The starting design is a nanobody of 125 residues, modelled against a toxin from the Rhizobium/Agrobacterium group, or possibly one domain of it. All structures and binding effects described here are computed estimates that only experiments could confirm.

Target sequence: MSGKSYRVTEIARLDVEDIGRYTNKTWGKRQRNDYLRALFIRFEFLAEFPYSGQKHDHIREGLFGFSEGAHVIFYRINAGGIDILRVLHQRMSLVTAPIK

Starting nanobody: QVQLVESGGGSVQAGGSLRLSCAASGYIGGIYIYGWFRQAPGKEREGVAALEPSKGQTYYADSVKGRFTVSLDNAKNTVYLQMNSLKPEDTALYYCAALEPSGDYSRGSRYFSYWGQGTQVTVSA

Here is the predicted structure of the unmutated complex.
Amino acid sequence: MSGKSYRVTEIARLDVEDIGRYTNKTWGKRQRNDYLRALFIRFEFLAEFPYSGQKHDHIREGLFGFSEGAHVIFYRINAGGIDILRVLHQRMSLVTAPIK
Amino acid sequence: QVQLVESGGGSVQAGGSLRLSCAASGYIGGIYIYGWFRQAPGKEREGVAALEPSKGQTYYADSVKGRFTVSLDNAKNTVYLQMNSLKPEDTALYYCAALEPSGDYSRGSRYFSYWGQGTQVTVSA
């Protein structure tokens, strides 16, 4: 029904794959599947409600972050929705993994 | 399998208040997010407010923050949108929608799969 969508950058896709491997190893396949499903549902949600995140203009102009579980979804807003730029562990985002 | 019925729309002067209701029925246990959307004539539908039932988290469009409040009454399975300090720019058809998880998350998809028929809100200057 809504026309808003999200895109996932190649780097963010790799982030999600890493999360999947870690959560599978740590908690098993069912918990991994539930966690990844929550992430992707959140991506769709953010496409529809993009200002729900916090501004991180101090990192990069136009950057937003939204906490989901132990990770922060970093994204930017565009005319058709959002671009998911990174999905970083909350400690990693404090250590300044590249966002681009 | 989920039905959403909005009510509570109407006409009000700027500065006034309205409370919209969205009664949910059917198999609602799988709903992850309830959302309120609005569409003015000639404009795209936009997200207004959302509520996550399991966590009680709420989210708002910047244009309505501080003025609108979304809530859920679990006993009545009813989502409310309290709209205060209404402006003419809030005039629109308001929809309730529900997001249920699907299996196709690799492409980005539109998971607000249940929609009400809408209730009109008209705010006069």
């Amino acid at each position: 029904m809504s026309g808003k969508s999200y895109r996932v950058t190649e780097i963010a896709r790799l982030d999600v794959e890493d999360i999947g491997r870690y959560t599978n190893k740590t908690w098993g396949k069912r918990q991994r599947n539930d966690y990844l499903r929550a992430l992707f549902i959140r991506f769709e949600f953010l496409a529809e409600f993009p200002y729900s995140g916090q501004k991180h203009d101090h990192i990069r102009e136009g950057l937003f972050g939204f906490s989901e579980g132990a990770h922060v979804i970093f994204y930017r807003i565009n005319a058709g929705g959002i671009d998911i730029l990174r999905v970083l562990h909350q400690r990693m985002s404090l250590v300044t993994a590249p966002i681009k | 399998q989920v039905q959403l019925v909005e009510s509570g729309g109407g006409s009000v002067q700027a500065g006034g208040s309205l409370r919209l209701s969205c009664a949910a029925s059917g198999y609602i246990g799988g709903i992850y997010i309830y959302g309120w959307f609005r569409q003015a004539p000639g404009k795209e539908r936009e997200g207004v407010a959302a509520l996550e039932p399991s966590k009680g988290q709420t989210y708002y469009a910047d244009s309505v923050k501080g003025r609108f409040t979304v809530s859920l009454d679990n006993a009545k399975n009813t989502v409310y949108l309290q709209m205060n300090s209404l402006k003419p720019e809030d005039t629109a058809l308001y929809y309730c929608a529900a997001l249920e998880p699907s299996g196709d998350y690799s492409r980005g998809s539109r998971y607000f799969s249940y929609w009400g028929q809408g209730t009109q809100v008209t705010v006069s200057a």

Numbering runs sequentially along each chain, with no antibody scheme, and every edit is in the nanobody. The design lies across a target helix that presents R37, F40, I41, R42, E44, F45 and E48, followed by a loop carrying F49. The nanobody's I33, A50 and Y59 gather around the target's F45, while its F37, A50 and F112 meet the target's F49. Its Y32, L99 and P101 cover the target's I41, and its E52 forms a salt bridge with the target's R42.

The first variant makes two edits, Y to W at position 59 and G to Y at position 108. In CDR2, Y59 hydrogen bonds to the target's R42 and rests against its F45, S52 and F66, while G108 in CDR3 just grazes the target's Y6. The pair is predicted to diminish binding. The model cannot place this variant reliably, so its contacts are unknown. Both edits add bulk, and either could crowd the interface.

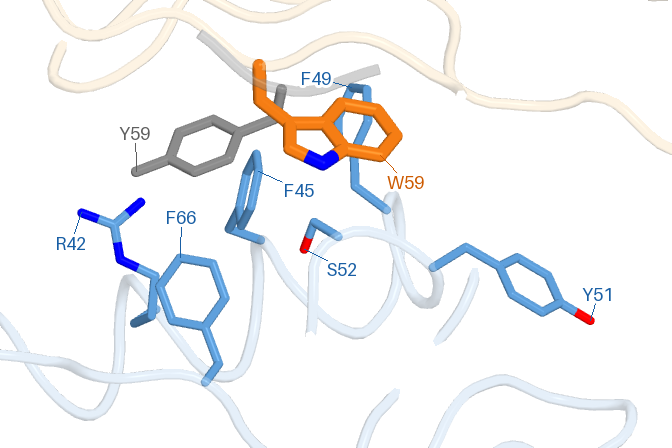
Y to W at position 59 near the target's R42, F45, F49, Y51, S52 and F66, with the old side chain gray, the new one orange and target residues blue. Only one of the repeated predictions is pictured each time, with dashes for its possible hydrogen bonds; the text goes by what most predictions agree on, which may be fewer bonds.

Again from the starting design, Y to W at position 59 is combined with Y to V at position 32, a CDR1 residue that leans on the target's I41. Predicted affinity decreases, and once more no dependable pose emerges. The shared tryptophan is a suspect, being larger than tyrosine and lacking its hydroxyl, but it is never tested alone.

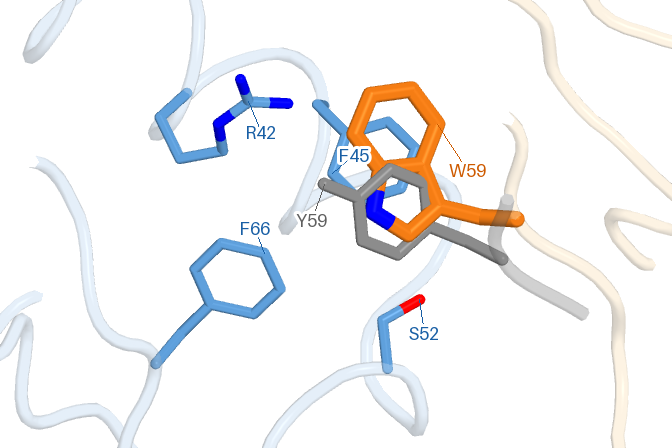
Y to W at position 59, with the target's R42, F45, S52 and F66.

The next variant has G to D at position 56 and Y to P at position 111. G56 has no lasting contact with the target, and Y111 makes a backbone hydrogen bond to the target's E44. Together the edits are predicted to boost binding, and this becomes the best design so far. D56 also stays clear of the target, while P111 lightly brushes the target's E44 and E48. Proline restricts the backbone and may help hold CDR3 in a useful shape, though the credit cannot be split between the edits.

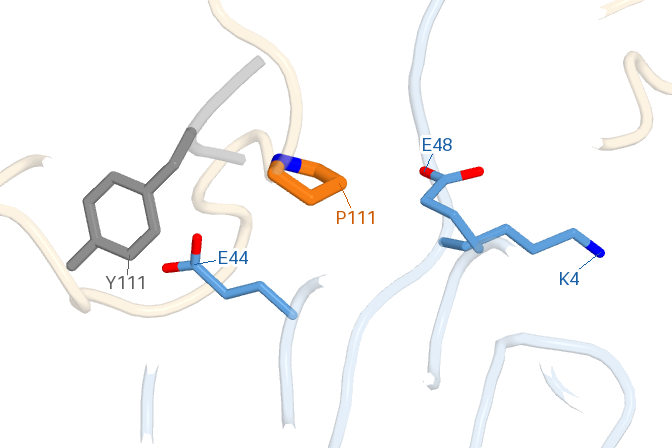
Y to P at position 111, with the target's K4, E44 and E48.

With D56 and P111 carried forward, a single edit follows, Y to D at position 59. The tyrosine still lies against the target's F45, S52 and F66. Predicted affinity decreases sharply, and the complex can no longer be modelled with confidence. A short, charged side chain is probably a poor substitute for a ring between two phenylalanines: it covers less surface and is costly to take out of water.

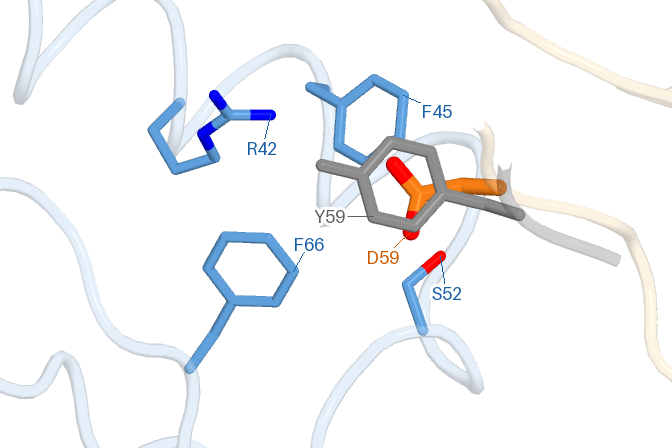
Y to D at position 59, with the target's R42, F45, S52 and F66.

Another variant combines E to R at position 52 with Y to V at position 105. E52 holds the salt bridge to the target's R42, and Y105 sits against the target's F40. This combination is predicted to diminish binding greatly, and its pose is uncertain. Turning an attractive charge pair into two neighboring arginines is a plausible cause, although the smaller side chain at 105 may contribute.

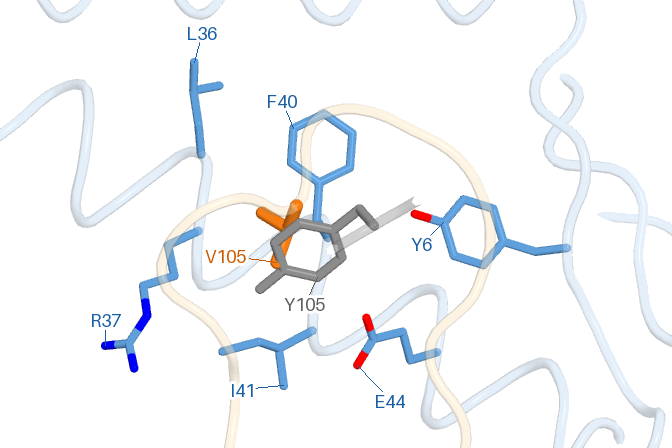
Y to V at position 105, with the target's Y6, L36, R37, F40, I41 and E44.

Y to W at position 105 then alters only the ring that meets the target's F40. The result is a decrease in predicted affinity. The tryptophan keeps that contact and also reaches the target's R37, so the contacts do not explain the loss. Touching more of the target need not make a better design.

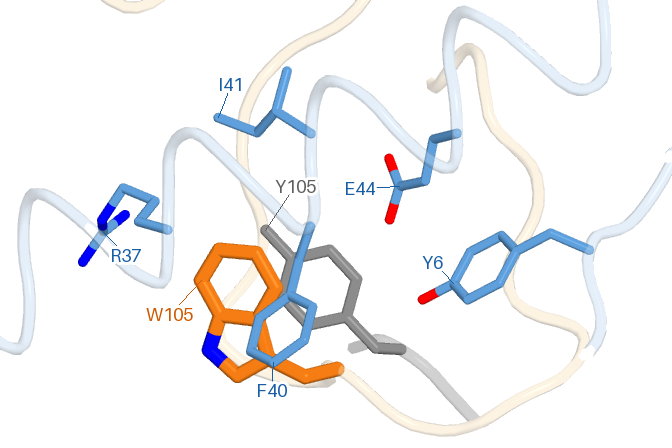
Y to W at position 105, with the target's Y6, R37, F40, I41 and E44.

Next come E to L at position 100 and D to S at position 104, two CDR3 sites where neither residue consistently touches the target. Predicted affinity increases, and both edits join the best design so far. The new residues do not engage the target either, and some contacts disappear: the nanobody's P101 leaves the target's I41, its Y105 leaves F40, and its F112 leaves E48. The contacts thus offer no explanation. Removing negative charge may ease the approach to the target's acidic E44 and E48, or the loop may settle differently.

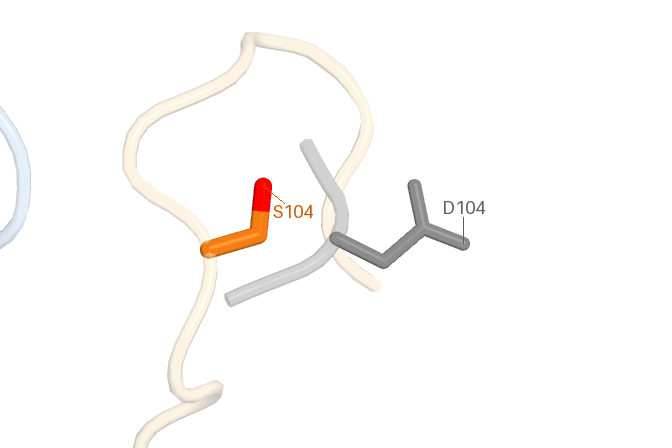
D to S at position 104, with the old binder laid onto the new pose and no target residue near enough to draw.

On this new background, Y to R at position 59 is paired with G to L at position 108. Y59 contacts the target's F45, S52 and F66, and G108 skims the target's E44. A large drop in predicted affinity follows, with no trustworthy pose. Arginine would bring positive charge to an aromatic patch near the target's R42, and leucine could crowd the loop. Either may matter, but the result agrees with the earlier replacements of Y59.

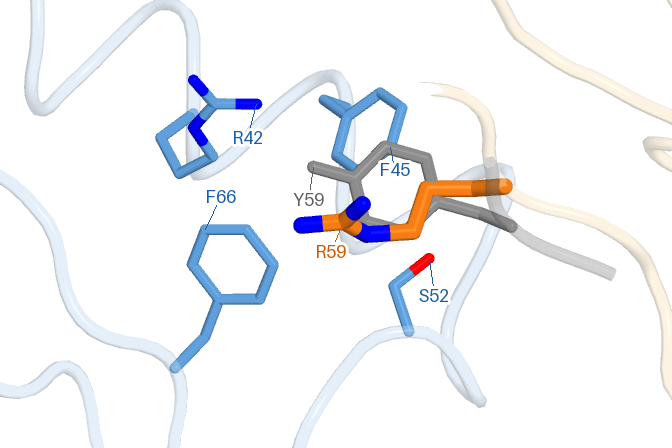
Y to R at position 59, with the target's R42, F45, S52 and F66.

F to I at position 112 replaces a CDR3 ring that rests on the target's F49. This edit is predicted to diminish binding. Isoleucine makes no sustained contact, and the nanobody's A50 and L99 lose hold of the target's F45 and I41, respectively. Hydrophobicity alone seems insufficient here, and the reach and flat face of phenylalanine may also help seat its neighbors.

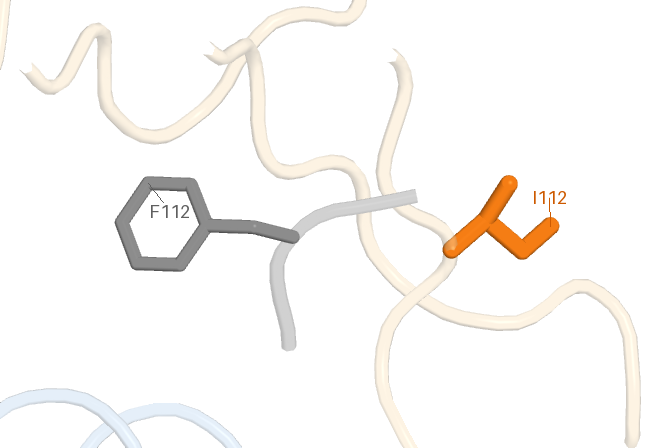
F to I at position 112, with the old binder overlaid on the new pose and no target residue within drawing range.

The following variant carries A to W at position 50 and P to T at position 111. A50 nestles against the target's F45 and F49, and P111 against the target's E44. Predicted affinity decreases. W50 touches the target's E44, F45 and F49, while T111 meets the target's G3 and makes a backbone hydrogen bond to E44. The whole pose shifts, however. The nanobody's Y32 trades a hydrogen bond with the target's R42 for one with R37, its I33 slides from F45 to I41, and its F37 loses F49. The large tryptophan may be pushing the nanobody out of register, though the loss of proline could also count.

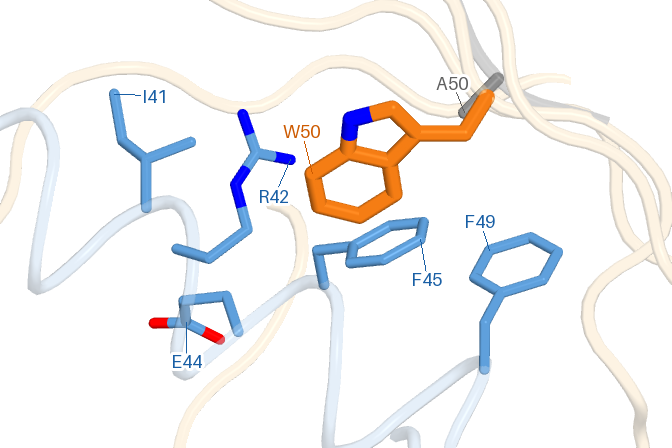
A to W at position 50, with the old binder laid onto the new pose and the target's I41, R42, E44, F45 and F49 drawn.

A to P at position 50 is tried with G to M at position 108, replacing the alanine beside the target's F45 and F49 and the glycine that grazes its E44. These edits are predicted to diminish binding substantially. P50 still touches both phenylalanines and M108 has no regular partner, so the contacts say little about a loss this large. Backbone strain is possible, since proline fits poorly in strands and glycine allows turns that other residues resist.

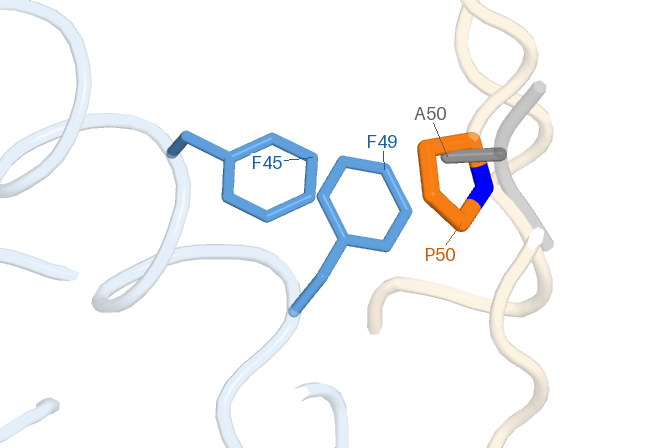
A to P at position 50, with the target's F45 and F49.

Two CDR3 edits follow, G to P at position 103 and Y to G at position 105. G103 only brushes the target's R37, while Y105 now lies against it. Predicted affinity is essentially unchanged, and the edits are not kept. Neither new residue holds a contact with the target. The ring at 105 appears dispensable in this setting, unless the proline compensates for its loss.

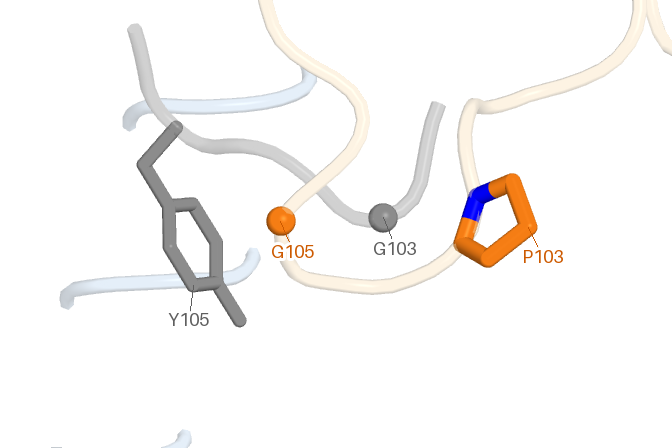
Y to G at position 105 and G to P at position 103, with the old binder laid onto the new pose and no target residue close enough to show.

I to P at position 33 comes with P to D at position 111. I33 presses on the target's F45, and P111 on the target's E44. Predicted affinity decreases steeply, and the model finds no convincing placement. Proline could distort CDR1, while aspartate would put negative charge beside the target's E44. The two effects cannot be separated.

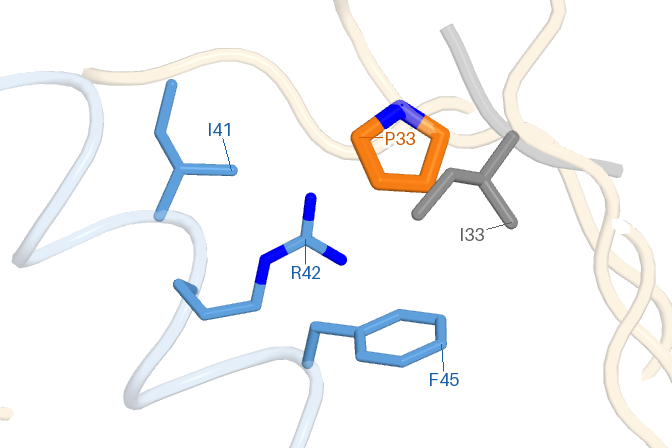
I to P at position 33, with the target's I41, R42 and F45.

R to S at position 110 changes a CDR3 residue that has no stable partner on the target. The edit is predicted to boost binding and enters the best design so far. Serine itself only skims the target's E48, but backbone hydrogen bonds appear nearby, from the nanobody's P101 and G103 to the target's R37 and from its G108 to the target's E44. The benefit seems indirect, with the small polar residue letting the loop settle along the helix.

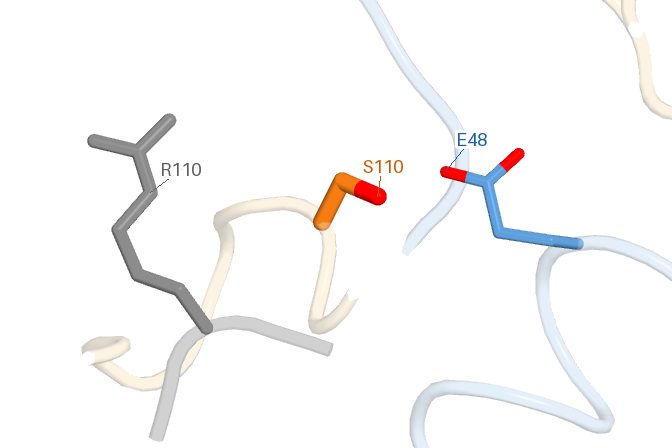
R to S at position 110, with the old binder laid onto the new pose and the target's E48 drawn.

With S110 in place, L to R at position 99 replaces the leucine that covers the target's I41. Predicted affinity decreases greatly. The arginine forms a salt bridge with the target's E44, and the nanobody's Y105 gains a hydrogen bond to that same residue, but its P101 loses the backbone bond to the target's R37. The new polar contacts apparently cannot repay the lost hydrophobic fit and the disturbance to the loop.

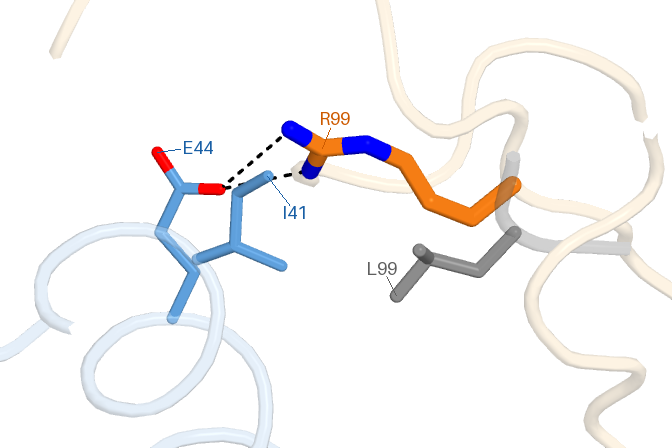
L to R at position 99, with the target's I41 and E44.

S to A at position 110 removes the hydroxyl from the residue that skims the target's E48. This is predicted to diminish binding. Alanine lightly touches the target's M1, which the nanobody's framework R45 and W115 also pick up. Meanwhile, the nanobody's Y32 and G103 lose their hydrogen bonds to the target's R42 and R37, respectively, and its R107 no longer lies against the target's Y6. Small size is evidently not the whole story, and the hydroxyl may help shape the loop.

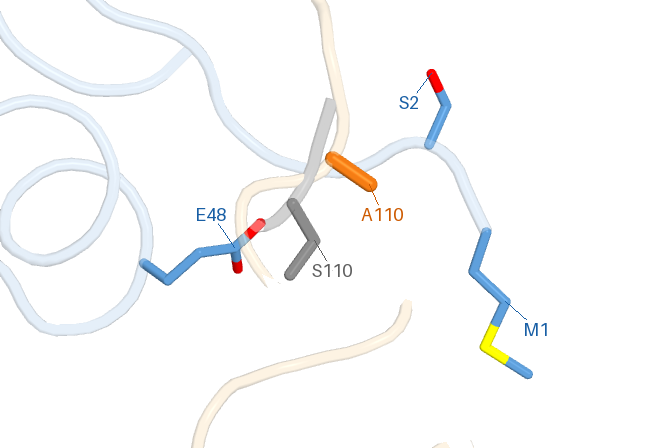
S to A at position 110, with the target's M1, S2 and E48.

Another variant joins R to K at position 107 with F to G at position 112. R107 lies along the target's Y6 and hydrogen bonds to it, and F112 now contacts the target's F45 and F49. Predicted affinity decreases. Neither replacement keeps a contact. The nanobody's Y32 gains a hydrogen bond to the target's E68, but its P101 and G108 lose their backbone bonds and its Y105 comes away from the target's I41. Removing the ring may leave a gap that loosens CDR3.

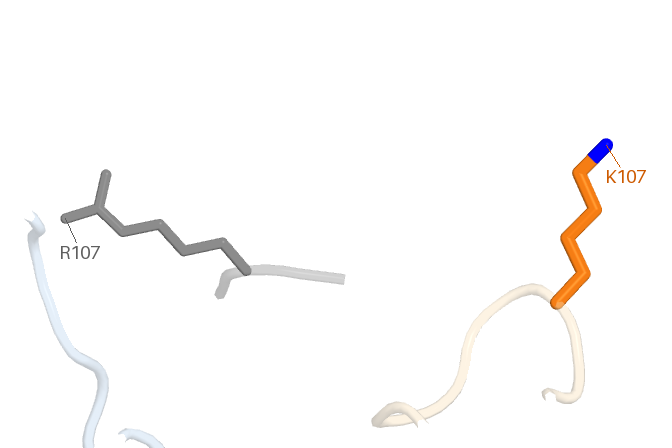
R to K at position 107, with the old binder overlaid on the new pose and no target residue near enough to draw.

R to K at position 107 is then made alone, again replacing the partner of the target's Y6. Predicted affinity stays about level, and the best design so far keeps its arginine. Lysine does not hold on to Y6, so that contact seems to contribute little. This points to the removal of F112 as the main cause of the preceding loss.

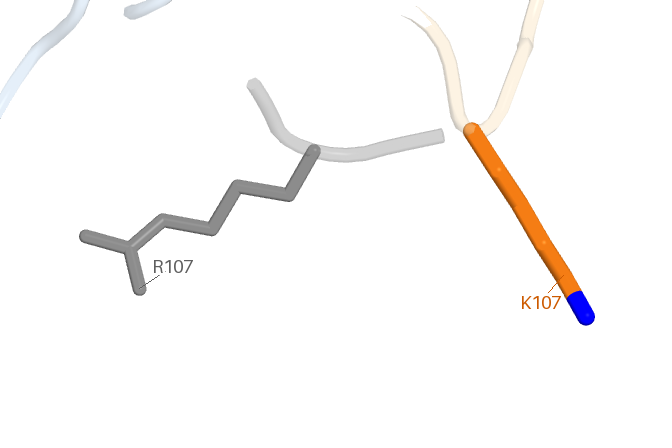
R to K at position 107 on its own, with the old binder laid onto the new pose and no target residue within drawing range.

Y to N at position 105 is combined with F to Y at position 112. Y105 rests on the target's I41, and F112 on the target's F45 and F49. The pair is predicted to diminish binding severely. Both new residues fall out of contact, the nanobody's P101 and G103 lose their bonds to the target's R37, and its R107 lifts off Y6. An added hydroxyl at 112 may be unwelcome among the phenylalanines, though the asparagine could share the blame.

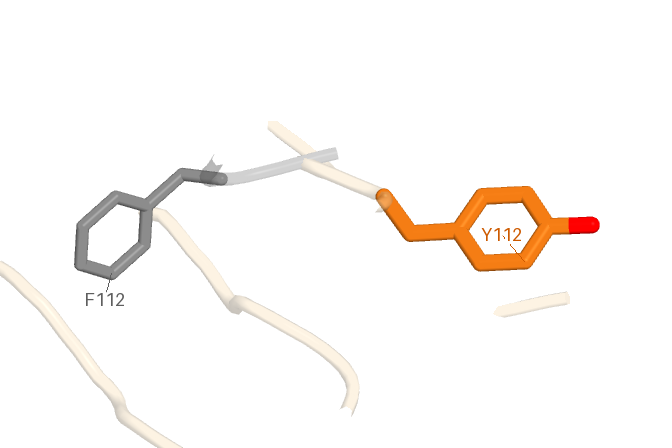
F to Y at position 112, with the old binder laid onto the new pose and no target residue close enough to show.

The best design overall is the variant that introduced serine at 110. It carries G to D at position 56, E to L at position 100, D to S at position 104, R to S at position 110 and Y to P at position 111. Its predicted affinity is far higher than that of the starting design, with moderate confidence in the modelled interface.

Final nanobody: QVQLVESGGGSVQAGGSLRLSCAASGYIGGIYIYGWFRQAPGKEREGVAALEPSKDQTYYADSVKGRFTVSLDNAKNTVYLQMNSLKPEDTALYYCAALLPSGSYSRGSSPFSYWGQGTQVTVSA

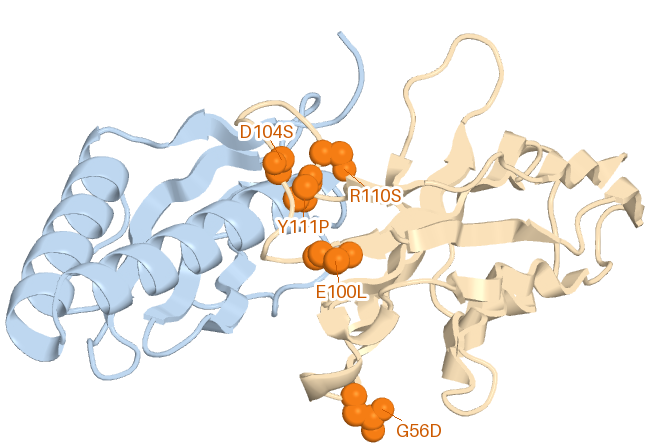
The whole final complex, with the target pale blue, the nanobody pale orange and the side chains that differ from the start as orange spheres.

Against this target, the predictions favor a close hydrophobic fit around its I41, F45 and F49. The nanobody supplies this with tyrosine at 59, phenylalanine at 112 and leucine at 99, each supported by a single edit. Edits made in pairs also suggest keeping isoleucine at 33, a small alanine at 50 and glutamate at 52 opposite the target's R42. The predictions further favor a CDR3 whose backbone can hydrogen bond to the target's R37 and E44, with serine at 110 and probably glycine at 108 and proline at 111. The nanobody's R107 and Y105 look less essential, although tryptophan at 105 is disfavored. What to avoid, by these estimates, is charge at 59 or 99, loss of the ring at 112, and probably bulk at 50 or 108 and proline at 33 or 50. The gains come from leaving the hydrophobic core intact and adjusting loop residues that have little direct contact with the target.